# Side-chain swaps in a minibinder for a DUF5130 protein

The starting design was a helical minibinder of 94 residues, laid against a DUF5130 domain-containing protein from Actinoplanes.

Target sequence: MTVGEVTPLEQPAEGPFSTRQLLRLDEALRIADQVTGLNFSIYLGELGEPLRAAAEELHHQTRDPQHAVLIAVSPNQRKLEIITGAEARKRISDRDAKLAGMSMAASFAGGDLAGGLLIGIDQLATHAGAA

Starting binder: MSEEERKRADKTSARANSLLQLFFPNVKSPETLAEKYRANPKAFGRQAKKLAEVLKTDSQQEKEDMRAEFRRRFAGEPELSKIFEKLFEEVLRS

In silico complex, binder last:
């Protein structure tokens, strides 16, 4: 408690999204799942260290990890991890995930968390293609 | 269980994960969510109200599937079970 609390990103502690943003995000995830046959999901919050390993553990805990695409966002740690299961990875390459992550990170840096997530979901689903 | 039933259950579960994360960030377990409720019941209530608004746009089958999923997840957390059952009563009336 010795330094001011200037934070460049919105705090997610009480939910950073309006009802309209939540509707758009939920719809985007459902459309992505429907089109691709994969299971897209979001984690928003702090991750233990190492951050990628923590995100991988969250991904592993999903019901069908092989077809799961996890977007794990930690605004306070300024980190974004995209974890794809083995089957999802056949359709979304590591390069595709990195490009989507860069697009999301740019929006997050501009203070647009919901917009960044919407962009990321759309780009990942586009790379995966139809089931 | 048929493959189609399993896929439907997997999708309901994945959506529940995302909804809970979007409405209640930094939550890794039902126990953690219950702690969040106890720490600030009013903020929790505001988020739960938003969740209800989103769920009201679902079909009746989707609402019932999600209710069952929340029952399963929060069976061990009596406070949350009560809150979410009341939420789904409202959602299903819409």
């Amino acid at each position: 408690m010795t330094v001011g609390e200037v934070t460049p990103l919105e705090q997610p502690a009480e939910g950073p999204f309006s009802t309209r943003q939540l509707l758009r995000l939920d719809e985007a995830l459902r459309i992505a799942d429907q089109v691709t046959g994969l299971n897209f999901s979001i984690y928003l919050g702090e991750l233990g260290e190492p951050l990628r390993a923590a995100a991988e553990e969250l991904h592993h805990q999903t019901r069908d990890p092989q077809h799961a695409v996890l977007i794990a966002v930690s605004p306070n740690q300024r980190k974004l991890e995209i974890i794809t299961g083995a089957e999802a990875r056949k359709r979304i390459s590591d390069r595709d995930a990195k490009l989507a992550g860069m697009s999301m990170a740019a929006s997050f840096a501009g203070g647009d968390l919901a917009g960044g997530l919407l962009i990321g979901i759309d780009q990942l689903a586009t790379h995966a293609g139809a089931a | 269980m048929s493959e189609e039933e399993r896929k439907r259950a997997d999708k309901t579960s994945a959506r529940a994960n995302s909804l809970l994360q979007l409405f209640f960030p930094n939550v890794k377990s039902p126990e953690t969510l219950a702690e969040k409720y106890r720490a600030n019941p009013k903020a929790f209530g505001r988020q739960a109200k938003k969740l209800a608004e989103v769920l009201k746009t679902d079909s009746q089958q989707e609402k019932e599937d999600m209710r069952a999923e929340f029952r399963r997840r929060f069976a061990g957390e009596p406070e949350l079970s009560k809150i979410f059952e009341k939420l789904f009563e409202e959602v299903l009336r819409s």

The binder's first helix ran alongside the target strand spanning Asn39 to Leu44, and the loop after it met the strand's far end. Its third helix faced the target helix carrying Leu22, Asp26 and Arg30. All structures and binding effects here were computed by a model, and none was measured in an experiment.

Each design was compared with the parent sequence, meaning the best one so far. Swaps always refer to binder residues.

## Lys11→Asn + Val54→Trp

With Lys11→Asn + Val54→Trp, predicted affinity was lower. Position 11 stayed peripheral. In the third helix, Trp54 gained a hydrogen bond to target Asp26 but lost valine's contact with target Leu22, while binder Lys50 let go of target Phe17 and Leu22. The large ring may have disturbed its neighbour, though the swaps were not separated.

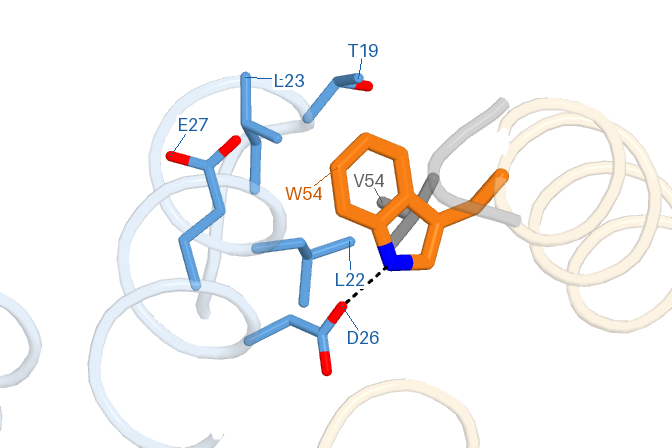
Val54→Trp near target Leu22, Leu23 and Asp26, with the old side chain gray, the new one orange and target residues blue. Only one of the repeated predictions is pictured each time, with dashes for its possible hydrogen bonds; a bond that most other predictions lack is treated as absent in the text.

## Val27→Met

Val27→Met left the ranking about level. Both side chains at this loop position only grazed target Tyr43, so the extra length apparently found nothing to hold.

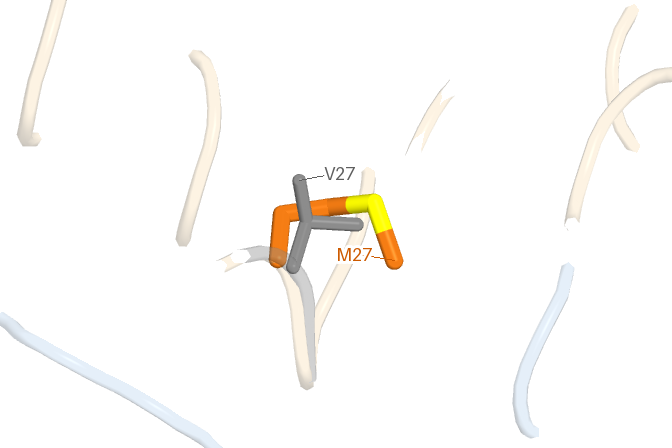
Val27→Met, with no target residue near enough to draw.

## Arg15→Leu

The predicted effect of Arg15→Leu was strongly negative. From the first helix, arginine had formed a salt bridge with target Asp26 and rested against target Arg30 despite their like charges. Leucine cannot make that bridge, which may be why the model found no reliable placement for the binder.

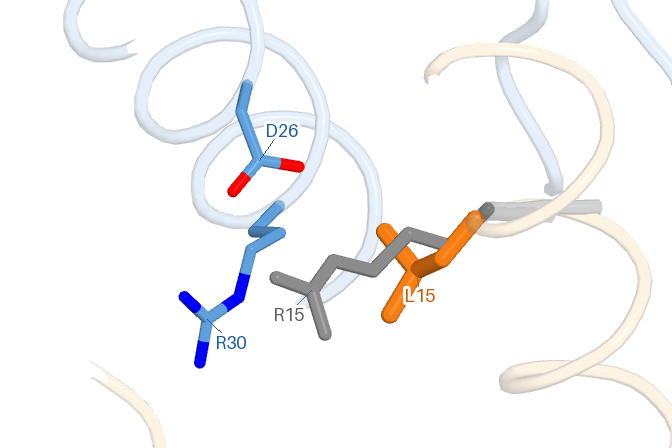
Arg15→Leu overlaid on the earlier pose, beside target Asp26 and Arg30.

## Arg15→Val + Phe23→Gln

Arg15→Val + Phe23→Gln ranked far lower. The binder moved elsewhere on the target, with Val15 against Arg95 and His127 and Gln23 brushing Met102. Both the bridge to target Asp26 and Phe23's contact with target Leu22 were gone, and either loss could have contributed.

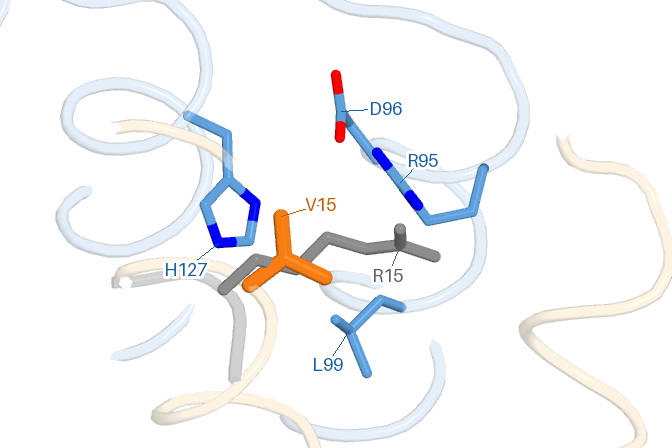
Arg15→Val near target Arg95 and His127, with the old binder overlaid on the new pose.

## Arg46→Tyr

Arg46→Tyr had a neutral predicted effect. In the third helix, tyrosine leaned on target Glu14, which arginine had hardly reached, but the closer contact brought no evident benefit.

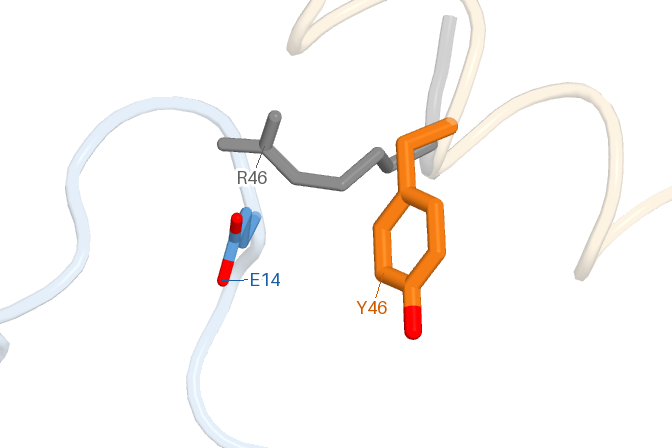
Arg46→Tyr beside target Glu14.

## Ala9→Glu + Lys28→Arg

Ala9→Glu + Lys28→Arg was comparable to the parent sequence by the score. Position 9 remained at the fringe of target Arg63. In the loop, Arg28 exchanged lysine's packing on target Tyr43 for a hydrogen bond to the backbone of target Glu46, perhaps an even trade.

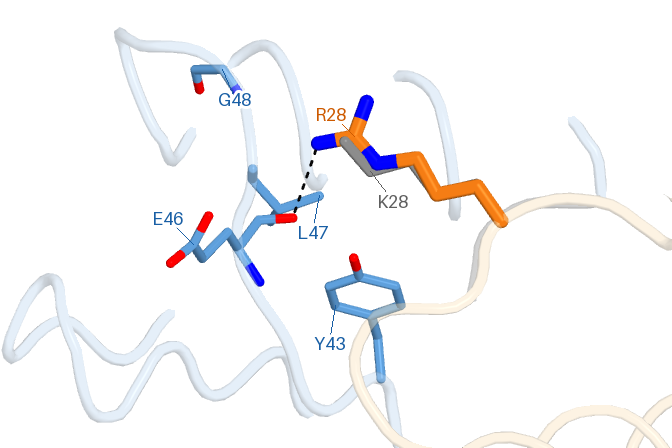
Lys28→Arg near target Tyr43 and Glu46.

## Lys11→Tyr

Predicted affinity was essentially unchanged by Lys11→Tyr. Lysine had only skimmed the target, whereas tyrosine hydrogen-bonded to its Arg30 and lay against Arg30 and Asp33. Binder Lys28 meanwhile lost its hold on target Tyr43, possibly offsetting the gain.

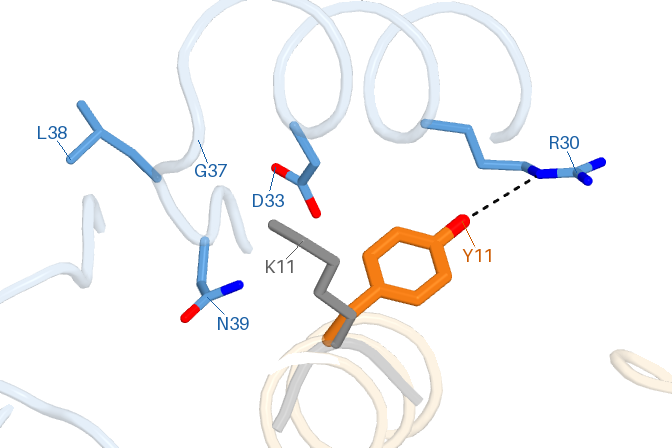
Lys11→Tyr near target Arg30, Asp33 and Asn39.

## Arg15→Ala + Val54→Leu

Arg15→Ala + Val54→Leu was far inferior by the score. No dependable binding arrangement emerged. Since Arg15→Leu alone had done the same, losing arginine could account for this, and little can be concluded about Leu54.

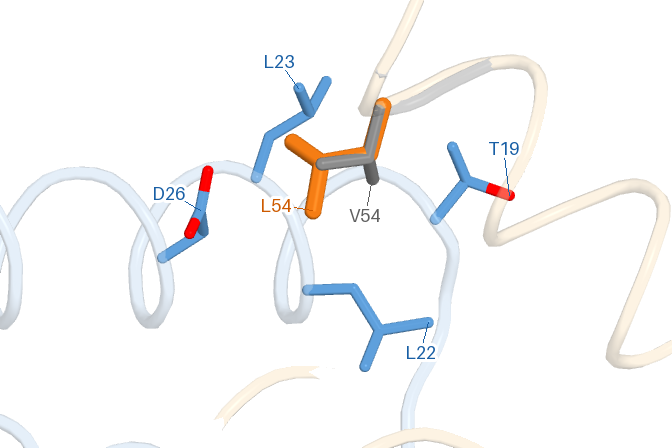
Val54→Leu overlaid on the earlier pose, near target Leu22, Leu23 and Asp26.

## Arg15→Lys + Lys28→Phe

For Arg15→Lys + Lys28→Phe, predicted affinity was much lower. Phe28 still touched target Tyr43, and Lys15 kept the salt bridge to target Asp26, but it no longer rested on target Arg30. Binder Leu19 also lost contact with Asp26, and binder Glu62 lost its bridge to Arg30. Arginine's broad, flat tip may support this cluster in a way that charge alone cannot, although Phe28 may share responsibility.

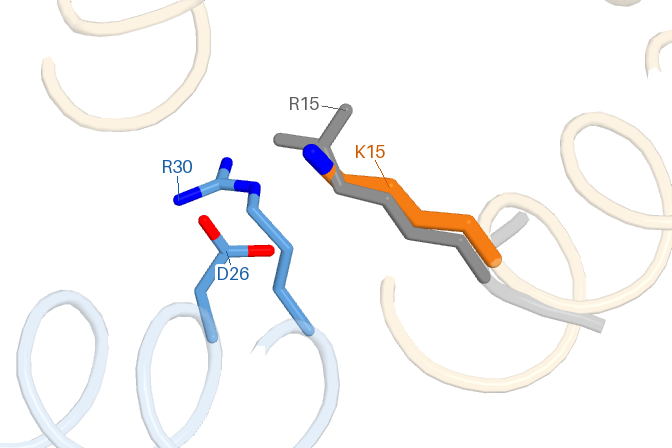
Arg15→Lys beside target Asp26 and Arg30.

## Phe23→Trp

Phe23→Trp ranked lower. At the end of the first helix, both rings sat against target Leu22. The contacts did not explain the drop, though tryptophan may have been too bulky.

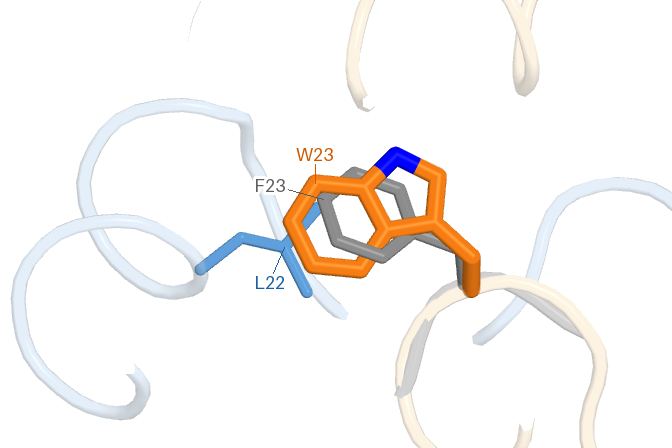
Phe23→Trp beside target Leu22.

## Phe23→His

Phe23→His ranked higher and became the parent sequence. Histidine kept the same contact with target Leu22. A smaller, more polar ring may suit this spot, but no new interaction accounted for the gain.

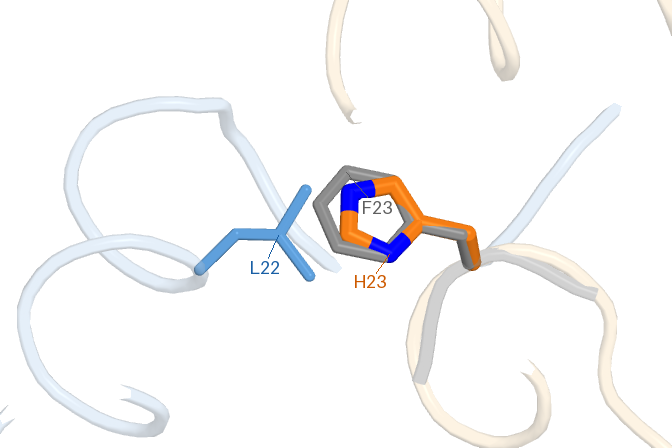
Phe23→His beside target Leu22.

## Asp10→Asn + Lys11→Arg

The predicted effect of Asp10→Asn + Lys11→Arg was positive, and both swaps joined His23 in the parent sequence. Early in the first helix, Asp10 had bridged to target Arg63 while sitting close to the like-charged target Asp64. Neutral Asn10 hydrogen-bonded to both and packed against them, while Arg11 only brushed target Asp33 and Asn39. Relief of charge repulsion is a plausible explanation, but neither swap was tested alone.

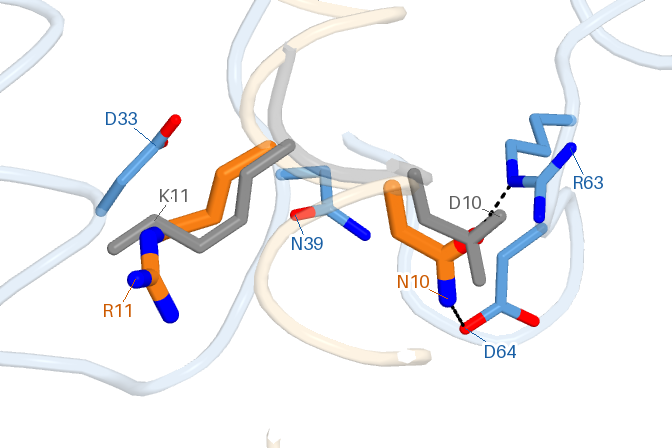
Asp10→Asn + Lys11→Arg with target Asp33, Asn39, Arg63 and Asp64.

## Leu22→Ile + Asn26→Gln

Leu22→Ile + Asn26→Gln was inferior by the score. Ile22 retained the hydrophobic contacts with target Phe17, Leu25 and Ile42 and added target Leu22. In the loop, Gln26 kept the backbone pairing with target Leu44 but lost asparagine's packing and hydrogen bond at target Glu46. Either the longer amide or isoleucine's different branching could have fitted less well.

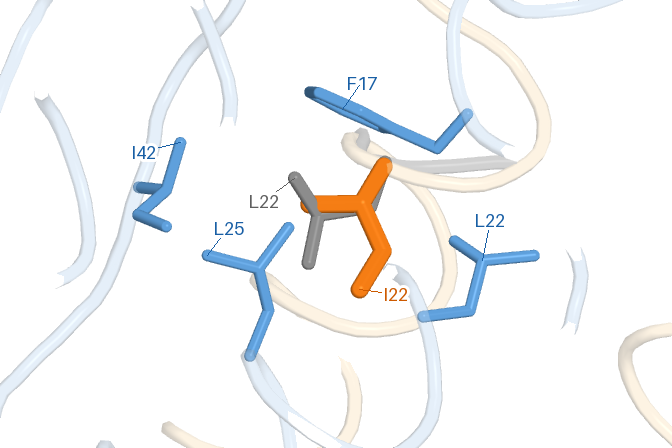
Leu22→Ile among target Phe17, Leu22, Leu25 and Ile42.

## Arg11→Lys + His23→Val

Predicted affinity fell with Arg11→Lys + His23→Val. Valine still met target Leu22 and Lys11 remained marginal, but binder Asn10 lost its hydrogen bond to target Asp64, and binder Arg72 came near the like-charged target Arg63. The cost could not be assigned to one swap.

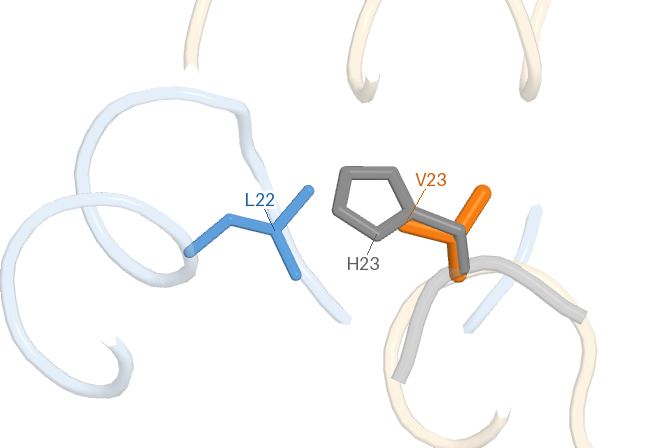
His23→Val beside target Leu22.

## Ala43→Leu + Lys50→Glu

Ala43→Leu + Lys50→Glu had a negative predicted effect. In the third helix, Leu43 gained contact with target Glu14. Glu50 stayed against target Leu22 but hydrogen-bonded to target Thr19 in place of the Phe17 backbone. Lysine can donate a hydrogen bond to a backbone carbonyl and glutamate cannot, which may have mattered. Binder Pro25 also slipped off target Gly15, and binder Arg72 again approached target Arg63.

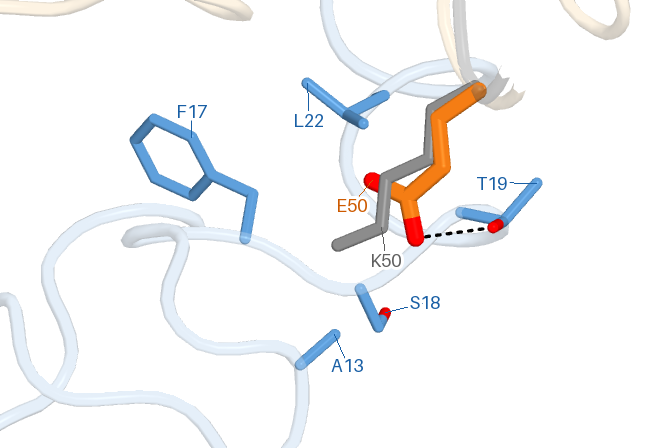
Lys50→Glu near target Phe17, Thr19 and Leu22.

## Val27→Ala + Lys28→Leu

Val27→Ala + Lys28→Leu ranked about even with the parent sequence. Ala27 made no lasting target contact, and Leu28 took over lysine's place against target Tyr43. That contact seemed to need only a stretch of hydrocarbon, with the charge dispensable.

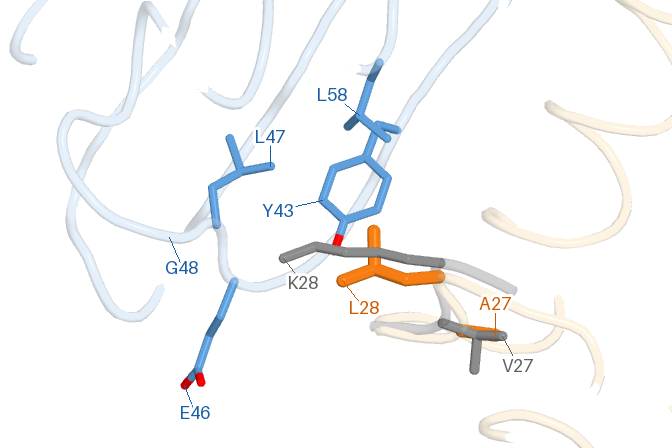
Val27→Ala + Lys28→Leu near target Tyr43 and Glu46.

## Arg15→Ser

With Arg15→Ser, predicted affinity was lower. Short, neutral serine scarcely reached target Asp26, giving up both the salt bridge and the contact with target Arg30. Binder Leu19 lost its packing on Asp26 too, again suggesting that arginine supported its neighbours.

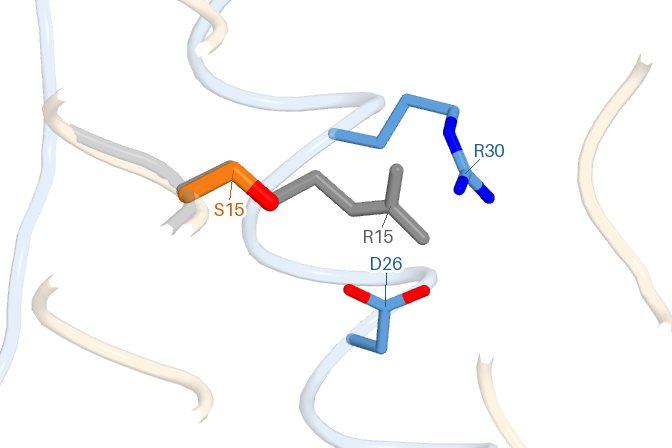
Arg15→Ser near target Asp26 and Arg30.

## The final design

The best design carried Asp10→Asn + Lys11→Arg + Phe23→His. It ranked far higher than the start, and its interface was predicted with confidence.

Final binder: MSEEERKRANRTSARANSLLQLHFPNVKSPETLAEKYRANPKAFGRQAKKLAEVLKTDSQQEKEDMRAEFRRRFAGEPELSKIFEKLFEEVLRS

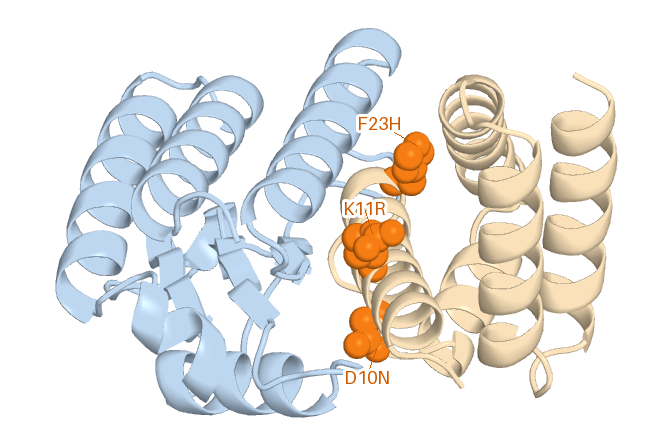
The final complex, with the target pale blue, the binder pale orange and the changed side chains as orange spheres.

## What this target wants from a binder

The predictions most clearly favored arginine at binder position 15, bridging to target Asp26 and lying against target Arg30, which binder Asp58 and Glu62 also engaged. Every design without it ranked lower, even the one with lysine.

Around the target's hydrophobic patch of Phe17, Leu22, Leu25 and Ile42, they favored keeping binder Leu22 and Val54 and placing histidine at 23. Tryptophan ranked lower at 23 and, in a paired swap, at 54. Beside the target's oppositely charged Arg63 and Asp64, they favored neutral Asn10, introduced together with Arg11.

Hydrogen bonds to the target backbone also lined the modelled interface: binder Ser18 to Ile42, Gln21 to Leu44, Asn26 to Leu44 and Glu46, and Lys50 to Phe17. Ser18 and Gln21 were never varied, and paired swaps that lengthened Asn26 or reversed Lys50's charge ranked lower, so the predictions favored keeping these polar side chains. Binder positions 9, 27 and 46 tolerated the swaps tried, as did 28 with arginine or leucine, but extra contacts at these edges brought no predicted gain.